# Binding the strand edge of HypA

The site on hydrogenase nickel incorporation protein HypA poses a mixed chemical problem: an exposed strand offers backbone hydrogen bonds, while hydrophobic side chains lie close to both lysines and carboxylates. A binder has to cover this surface without stranding its polar groups.

Target sequence: MHETHLIEPIIKGISEHAKKEGGKSVSKVKLKVGEFTGVKEDSLRETFSVLAKGTLLENARLEIVFFLGSRIEVISFDID

Starting minibinder, 93 residues: QEIVEAVEAESLEEAKRIIRERVKRARRGRENYILILKVPPKIRDYVKKYIEAVVLNGADDPEIQRLMEENSDIILHLVKTKDGIFRLFIRKQ

Here is the predicted structure of the unmutated complex.
């Protein structure tokens, strides 16, 4: 899936950050998604769910905000 | 070259001033900041929403929007820890 290459580094980076903070899980992730990526919300949610399985993000709530841009970037995440 | 600063803010307006100052400092310097920000529980959701809006596009803060529009290479993101403390990452590319 095209989104996999965009999402996988984000999940890895968040997971590594949460481990450094001594967290046991990530409860929420908020992303901004550039409209020029062509990524659809439902496809992104499915890809995120698949890639998050078995990571600290497995049960995270995913919030998505679209913006005028060309990248997927992290706005925030909550560490438990 | 990461500077870690712990600060407290008693109000939303104080939190805004602190964040503006650190963004300005990051723009002038060559150092990245990790701002550890503690606020009272009653304003925590308001502060989180403000920071997330600033990270998204700066629209809720004209001063930060102006700083970023001046060809700034500043990148922001927010982490909320399990203790309800905010860590705002302010990086200059």
């Amino acid at each position: 899936m095209h989104e996999t290459h965009l999402i996988e580094p984000i999940i890895k980076g968040i997971s590594e950050h949460a481990k450094k903070e001594g967290g046991k899980s990530v409860s929420k992730v908020k992303l901004k998604v550039g409209e020029f990526t062509g990524v659809k919300e439902d496809s992104l949610r499915e890809t995120f769910s698949v890639l998050a399985k078995g990571t600290l993000l497995e049960n995270a709530r995913l919030e998505i905000v679209f913006f005028l841009g060309s990248r997927i970037e992290v706005i925030s995440f909550d560490i438990d | 070259q990461e500077i870690v600063e712990a600060v407290e803010a008693e109000s939303l307006e104080e939190a805004k001033r602190i964040i503006r100052e650190r963004v300005k400092r990051a723009r002038r310097g060559r150092e990245n900041y990790i701002l550890i920000l503690k606020v009272p529980p009653k304003i925590r959701d308001y502060v989180k929403k403000y920071i997330e809006a600033v990270v998204l596009n700066g629209a809720d803060d004209p001063e930060i929007q102006r700083l970023m529009e001046e060809n700034s290479d500043i990148i922001l993101h927010l982490v909320k820890t399990k203790d309800g403390i905010f860590r705002l990452f302010i990086r200059k590319q």

All structures and outcomes here were computed predictions, and none was measured at the bench. Each mutant was made from, and compared with, the best binder so far, called the working design.

## 1. Positions 55 and 56

The first mutant had proline in place of Val55 and tryptophan in place of Leu56, in the binder's second helix. Both original residues touched target Ile75 and made backbone hydrogen bonds to Lys32, and the leucine also lay against target Lys32 and Val65. The change was predicted to be affinity-reducing. No reliable binding geometry emerged; proline may have distorted the helix, or tryptophan crowded the patch.

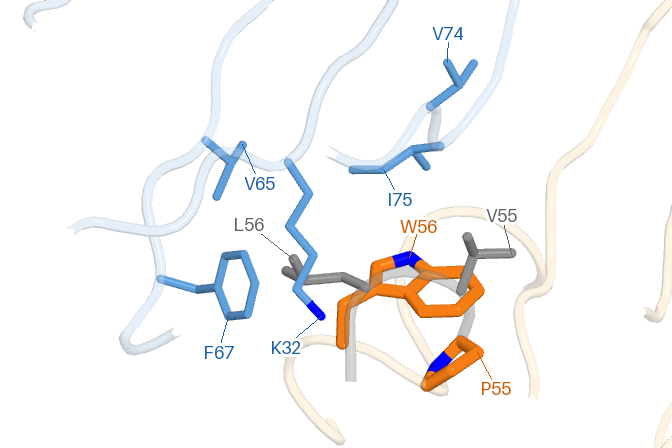
Proline at 55 and tryptophan at 56 (orange) overlay the old side chains (gray), near target Lys32, Val65 and Ile75 (blue). Here and below, any dashes link polar atoms that lie close in one sampled model; the text goes by what most predictions agree on, which may be fewer bonds.

## 2. Position 55

Tyrosine in place of Val55, which rested on target Ile75, yielded a binder expected to grip less firmly than the working design. Its placement was uncertain, perhaps because the aromatic ring needed more room than a compact valine.

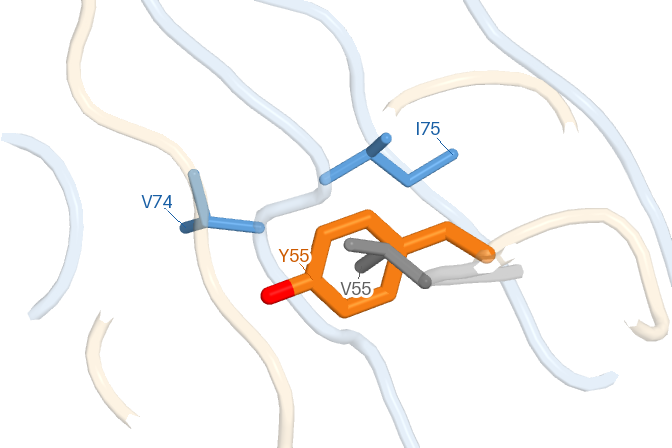
Tyrosine replaces binder Val55 beside target Val74 and Ile75.

## 3. Position 78

Glutamate went in place of Leu78, a residue of the binder's third strand that paired with the backbone of target Ile75 and Phe77 and leaned on Ser76. The substitution decreased predicted affinity. The complex was poorly defined, and partly burying a carboxylate was a plausible cost.

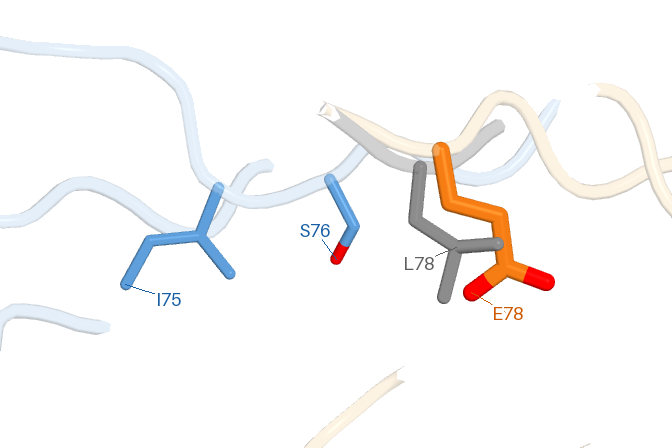
Glutamate replaces binder Leu78 near target Ile75 and Ser76.

## 4. Positions 52 and 55

This mutant had aspartate in place of Glu52 and methionine in place of Val55. Both old residues touched target Ile75, and the glutamate also formed a salt bridge with target Lys30 and a hydrogen bond to Ser76. The modelled hold was looser, with no dependable pose. Aspartate's shorter reach or methionine's extra length could have been responsible.

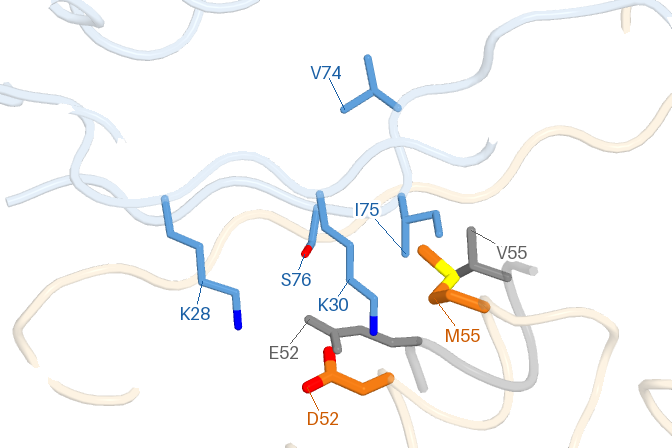
Aspartate at 52 and methionine at 55 appear with target Lys30, Ile75 and Ser76.

## 5. Position 78

Proline in place of Leu78, whose backbone paired with target Ile75 and Phe77, was predicted to be strongly affinity-reducing. The binder found no convincing position. Proline lacks an amide hydrogen and fits strands poorly, so it probably disrupted the pairing.

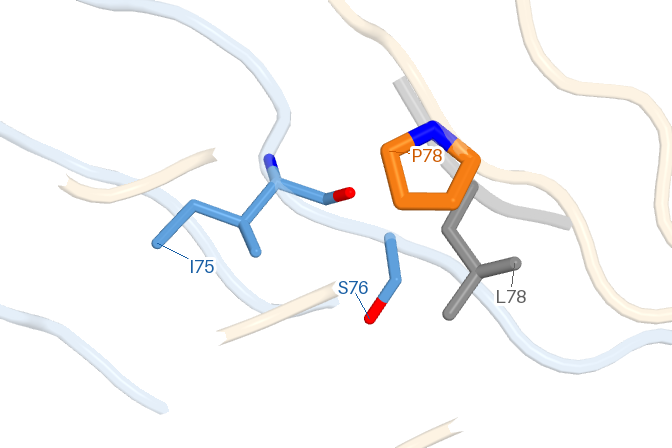
Proline replaces binder Leu78 beside target Ile75 and Ser76.

## 6. Positions 48 and 72

Arginine went in place of Lys48 and proline in place of Ser72. The lysine, on the second helix, formed a salt bridge with target Asp78 near the like charge of Lys28; the serine sat in a loop without steady target contact. The resulting binder was predicted to grip far more firmly and became the working design.

Arg48 kept the same partners and Pro72 gained none, so the contacts did not explain the gain. Arginine's broad guanidinium group may have engaged the carboxylate better, or proline may have stiffened the loop.

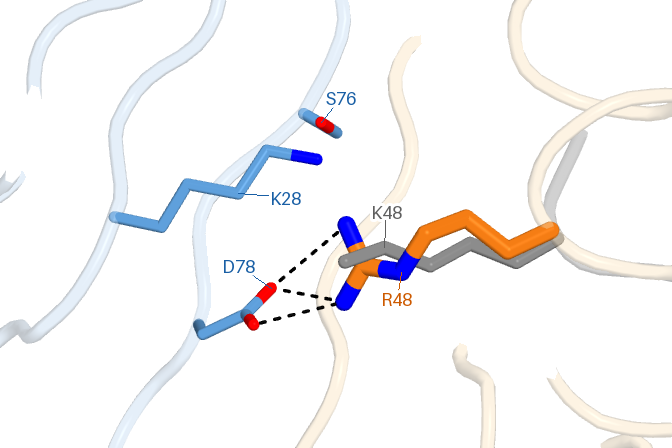
Arginine replaces binder Lys48 near target Lys28, Ser76 and Asp78.

## 7. Positions 52 and 80

Next came aspartate in place of Glu52 and valine in place of Lys80. The glutamate now bridged target Lys28 and Lys30, while the lysine paired with the backbone of target Phe77 and Ile79 and touched Asp78. Computed affinity decreased sharply. Val80 kept those contacts, but Asp52 only grazed target Lys30, Ile75 and Ser76, suggesting that an acid one methylene shorter could not reach.

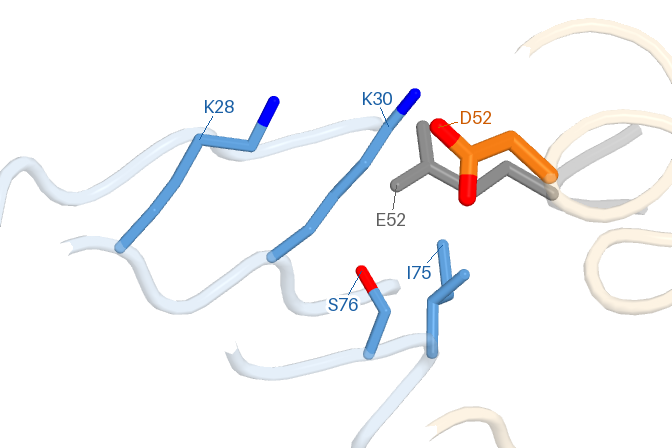
Aspartate replaces binder Glu52 near target Lys28, Lys30, Ile75 and Ser76.

## 8. Position 92

Leucine went in place of Lys92, on the binder's fourth strand and without persistent target contact. Judged against the working design, the predicted hold was looser. Leucine made no steady contact either, leaving the loss unexplained by the interface.

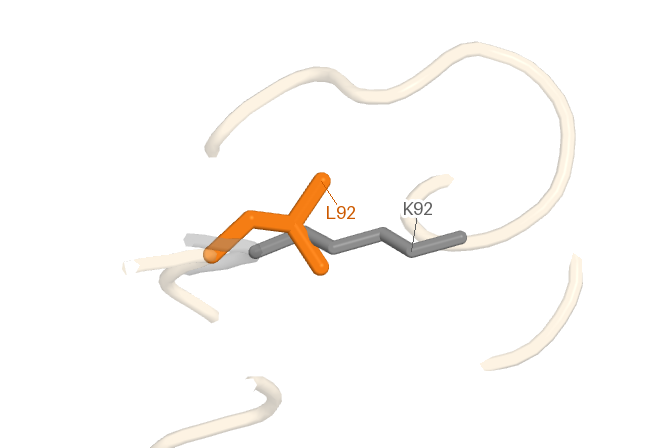
Leucine replaces binder Lys92, with no target residue near enough to draw.

## 9. Positions 52 and 82

This mutant put proline in place of Glu52, the partner of target Lys28 and Lys30, and arginine in place of Lys82, a loop residue hydrogen-bonded to the backbone of target Ile79. The combination was modelled as strongly affinity-reducing. No trustworthy pose remained. Proline would remove the charge and could bend the helix, though arginine's share was not separated.

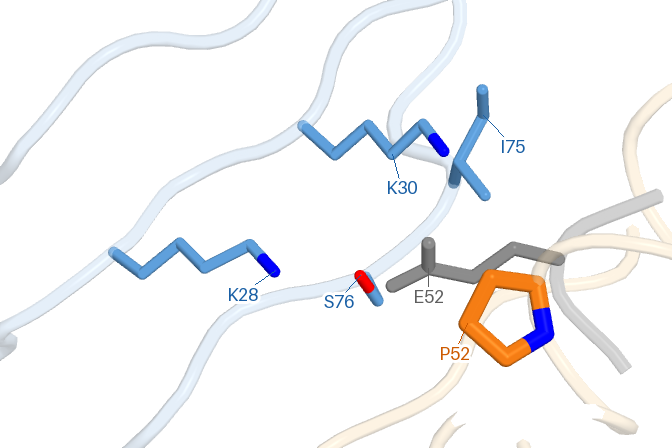
Proline replaces binder Glu52 opposite target Lys28, Lys30 and Ser76.

## 10. Positions 48 and 80

Aspartate in place of Arg48 and tyrosine in place of Lys80 altered two residues that contacted target Asp78. The binder was expected to grip far less firmly, and it could not be placed with confidence. Turning a salt bridge into a meeting of two acids was a likely cause, although tyrosine may have contributed.

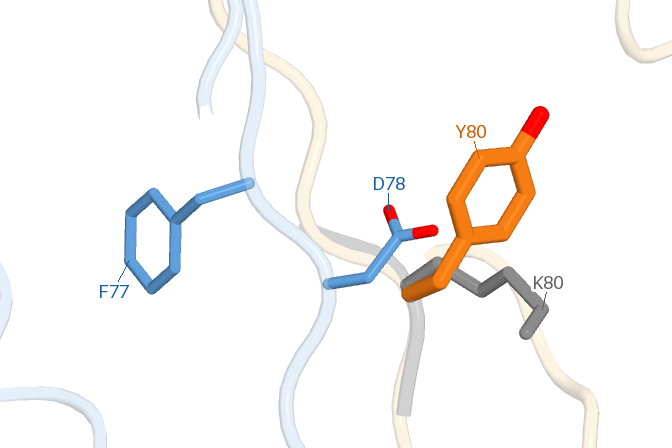
Tyrosine replaces binder Lys80 beside target Phe77 and Asp78.

## 11. Positions 52 and 80

Phenylalanine went in place of Glu52, which engaged target Lys28, Lys30 and Ser76, and arginine in place of Lys80, which lay against target Asp78. Predicted affinity fell steeply, and the binding geometry was unresolved. Arginine conserved the charge, so suspicion fell more on phenylalanine, which could form neither the salt bridges nor the hydrogen bond.

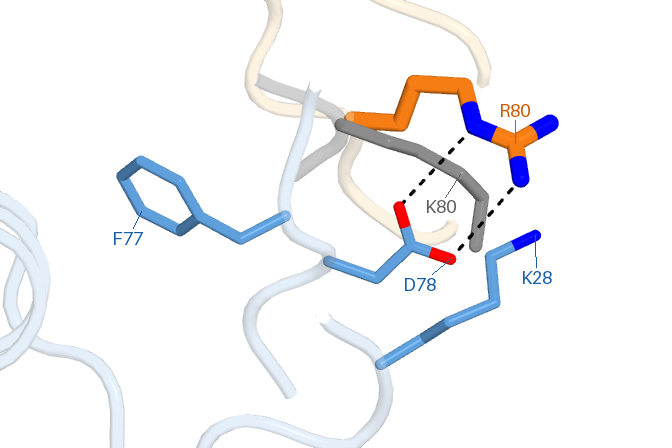
Arginine replaces binder Lys80 near target Lys28, Phe77 and Asp78.

## 12. Positions 76 and 77

The third strand received methionine in place of Leu76 and phenylalanine in place of His77. Both old residues brushed target Val74, and the histidine also skimmed target His17, Ile75 and Phe77. The computed hold was firmer, and both substitutions were carried forward.

Met76 remained marginal, whereas the new phenylalanine settled against target Val74 and Phe77. A nonpolar ring plausibly suited that hydrophobic patch better than imidazole, but neither substitution was tested alone.

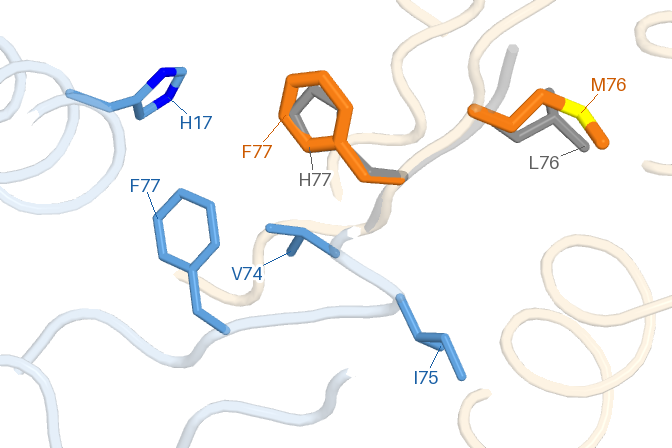
Methionine at 76 and phenylalanine at 77 appear with target His17, Val74, Ile75 and Phe77.

## 13. Positions 56 and 77

Valine went in place of Leu56, which covered target Lys32, Val65 and Ile75, and leucine in place of binder Phe77, which covered target Val74 and Phe77. The pair was predicted to be strongly affinity-reducing. No clear pose emerged; the smaller side chains may have left either patch underfilled.

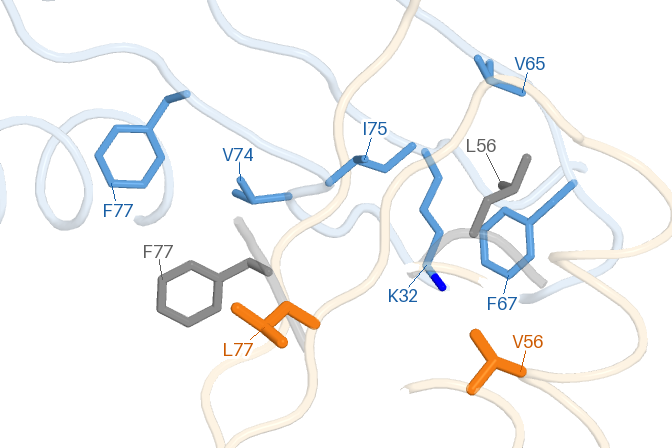
Valine at 56 and leucine at 77, laid onto the earlier design's pose, appear with target Lys32, Val65, Val74, Ile75 and Phe77.

## 14. Position 80

Valine in place of Lys80, the neighbor of target Phe77, Asp78 and Ile79, now came alone. The binder was predicted to grip about as firmly, and the working design kept its lysine.

Valine preserved the backbone pairing and the contact with target Asp78, although binder Arg48 lost its packing on target Lys28 and binder Glu52 its salt bridge to that lysine. Position 80 apparently worked mainly through its backbone, which pointed to Asp52 as the liability in mutant 7.

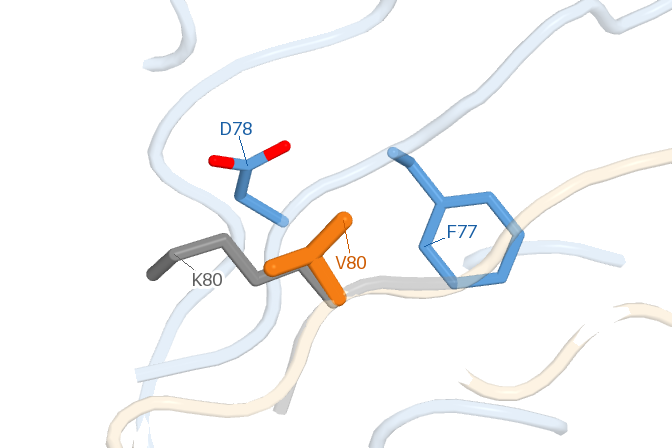
Valine replaces binder Lys80 beside target Phe77 and Asp78.

## 15. Positions 48 and 77

Lysine went in place of both Arg48, which touched target Lys28 and bridged to Asp78, and binder Phe77, which rested on target Val74 and Phe77. Modelled affinity decreased. Lys48 kept the salt bridge but lost the packing, Lys77 only skimmed the target, and binder Glu52 came near the like charge of target Glu63. Poorer packing at either substituted position could have accounted for the loss.

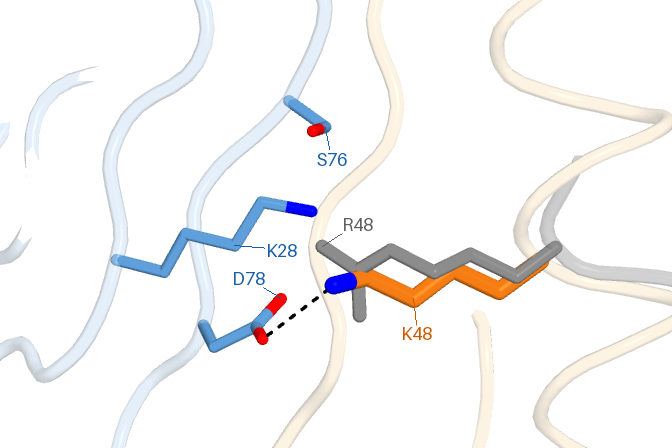
Lysine replaces binder Arg48 near target Lys28, Ser76 and Asp78.

## 16. Positions 48 and 55

This mutant had glutamate in place of Arg48, the partner of target Asp78, and tyrosine in place of Val55, which touched target Ile75. Its predicted hold was far looser, with no settled geometry. Tyrosine had already been unfavorable alone, and repulsion between the acids probably added to the penalty.

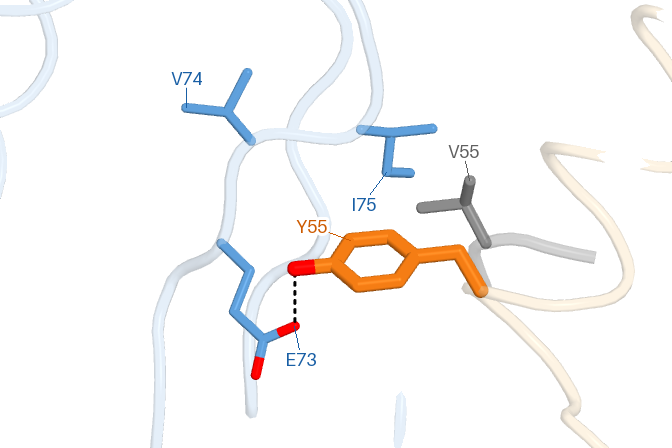
Tyrosine replaces binder Val55 near target Glu73, Val74 and Ile75.

## 17. Position 68

Glutamine went in place of Met68, a residue of the binder's third helix with no lasting target contact. The substitution was predicted to be affinity-enhancing and joined the working design. Glutamine also lacked a steady partner on the target, so the contacts offered no explanation; an indirect effect on the binder's fold was possible.

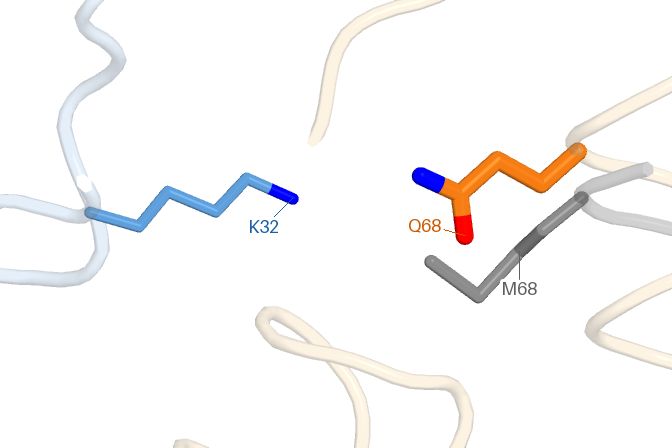
Glutamine replaces binder Met68, with target Lys32 in view.

## 18. Positions 48 and 87

Tyrosine went in place of both Arg48, which bridged to target Asp78, and Arg87, a fourth-strand residue by then only grazing target Glu21. The binder was expected to grip far less firmly. Tyr48 hydrogen-bonded to target Lys28 and Asp78, while Tyr87 stayed peripheral. A neutral hydroxyl was probably a poor exchange for the salt bridge, though losing Arg87 may also have mattered.

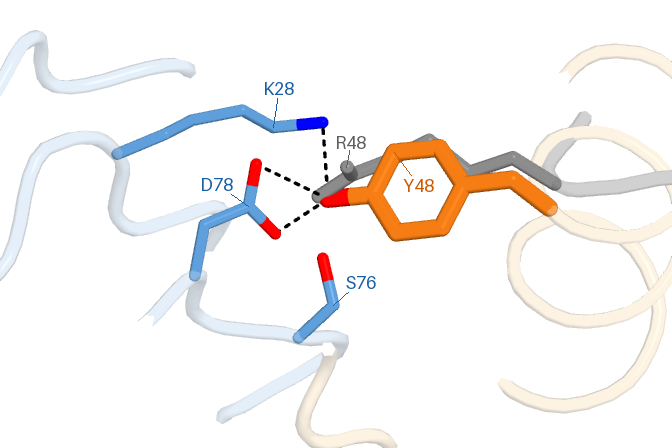
Tyrosine replaces binder Arg48 near target Lys28, Ser76 and Asp78.

## What the predictions favored

The best design was mutant 17, with a confidently modelled interface and far better predicted binding than the start. It carried Arg48, Gln68, Pro72, Met76 and Phe77.

Final sequence: QEIVEAVEAESLEEAKRIIRERVKRARRGRENYILILKVPPKIRDYVRKYIEAVVLNGADDPEIQRLQEENPDIIMFLVKTKDGIFRLFIRKQ

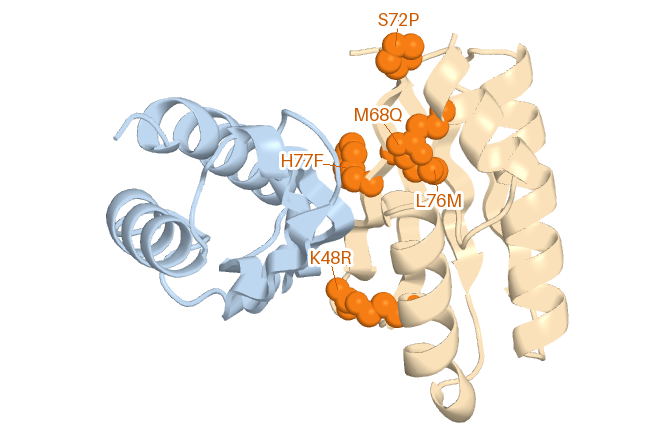
The final complex shows the target in pale blue and the binder in pale orange, with side chains that differ from the start as orange spheres.

The predictions favored a binder that extended the target's sheet through the backbones of its Leu78, Lys80 and Lys82, with valine tolerated at 80. Alongside, binder Phe77, Val79 and Phe89 together covered target His17, Val74, Phe77 and Ile79. On the binder's second helix, the preferred arrangement was a positive residue at 48, arginine in the best design, facing target Asp78; a full-length glutamate at 52 reaching target Lys30 and Ser76; and a compact valine at 55 with leucine at 56 over target Ile75.

The predictions argued against proline or glutamate at 78, tyrosine at 55 and leucine at 92. With less certainty, since these came in pairs, they also disfavored proline in the contact helix, an acid or tyrosine at 48, a shorter or uncharged residue at 52, and smaller or charged replacements within the hydrophobic contacts at 56 and 77.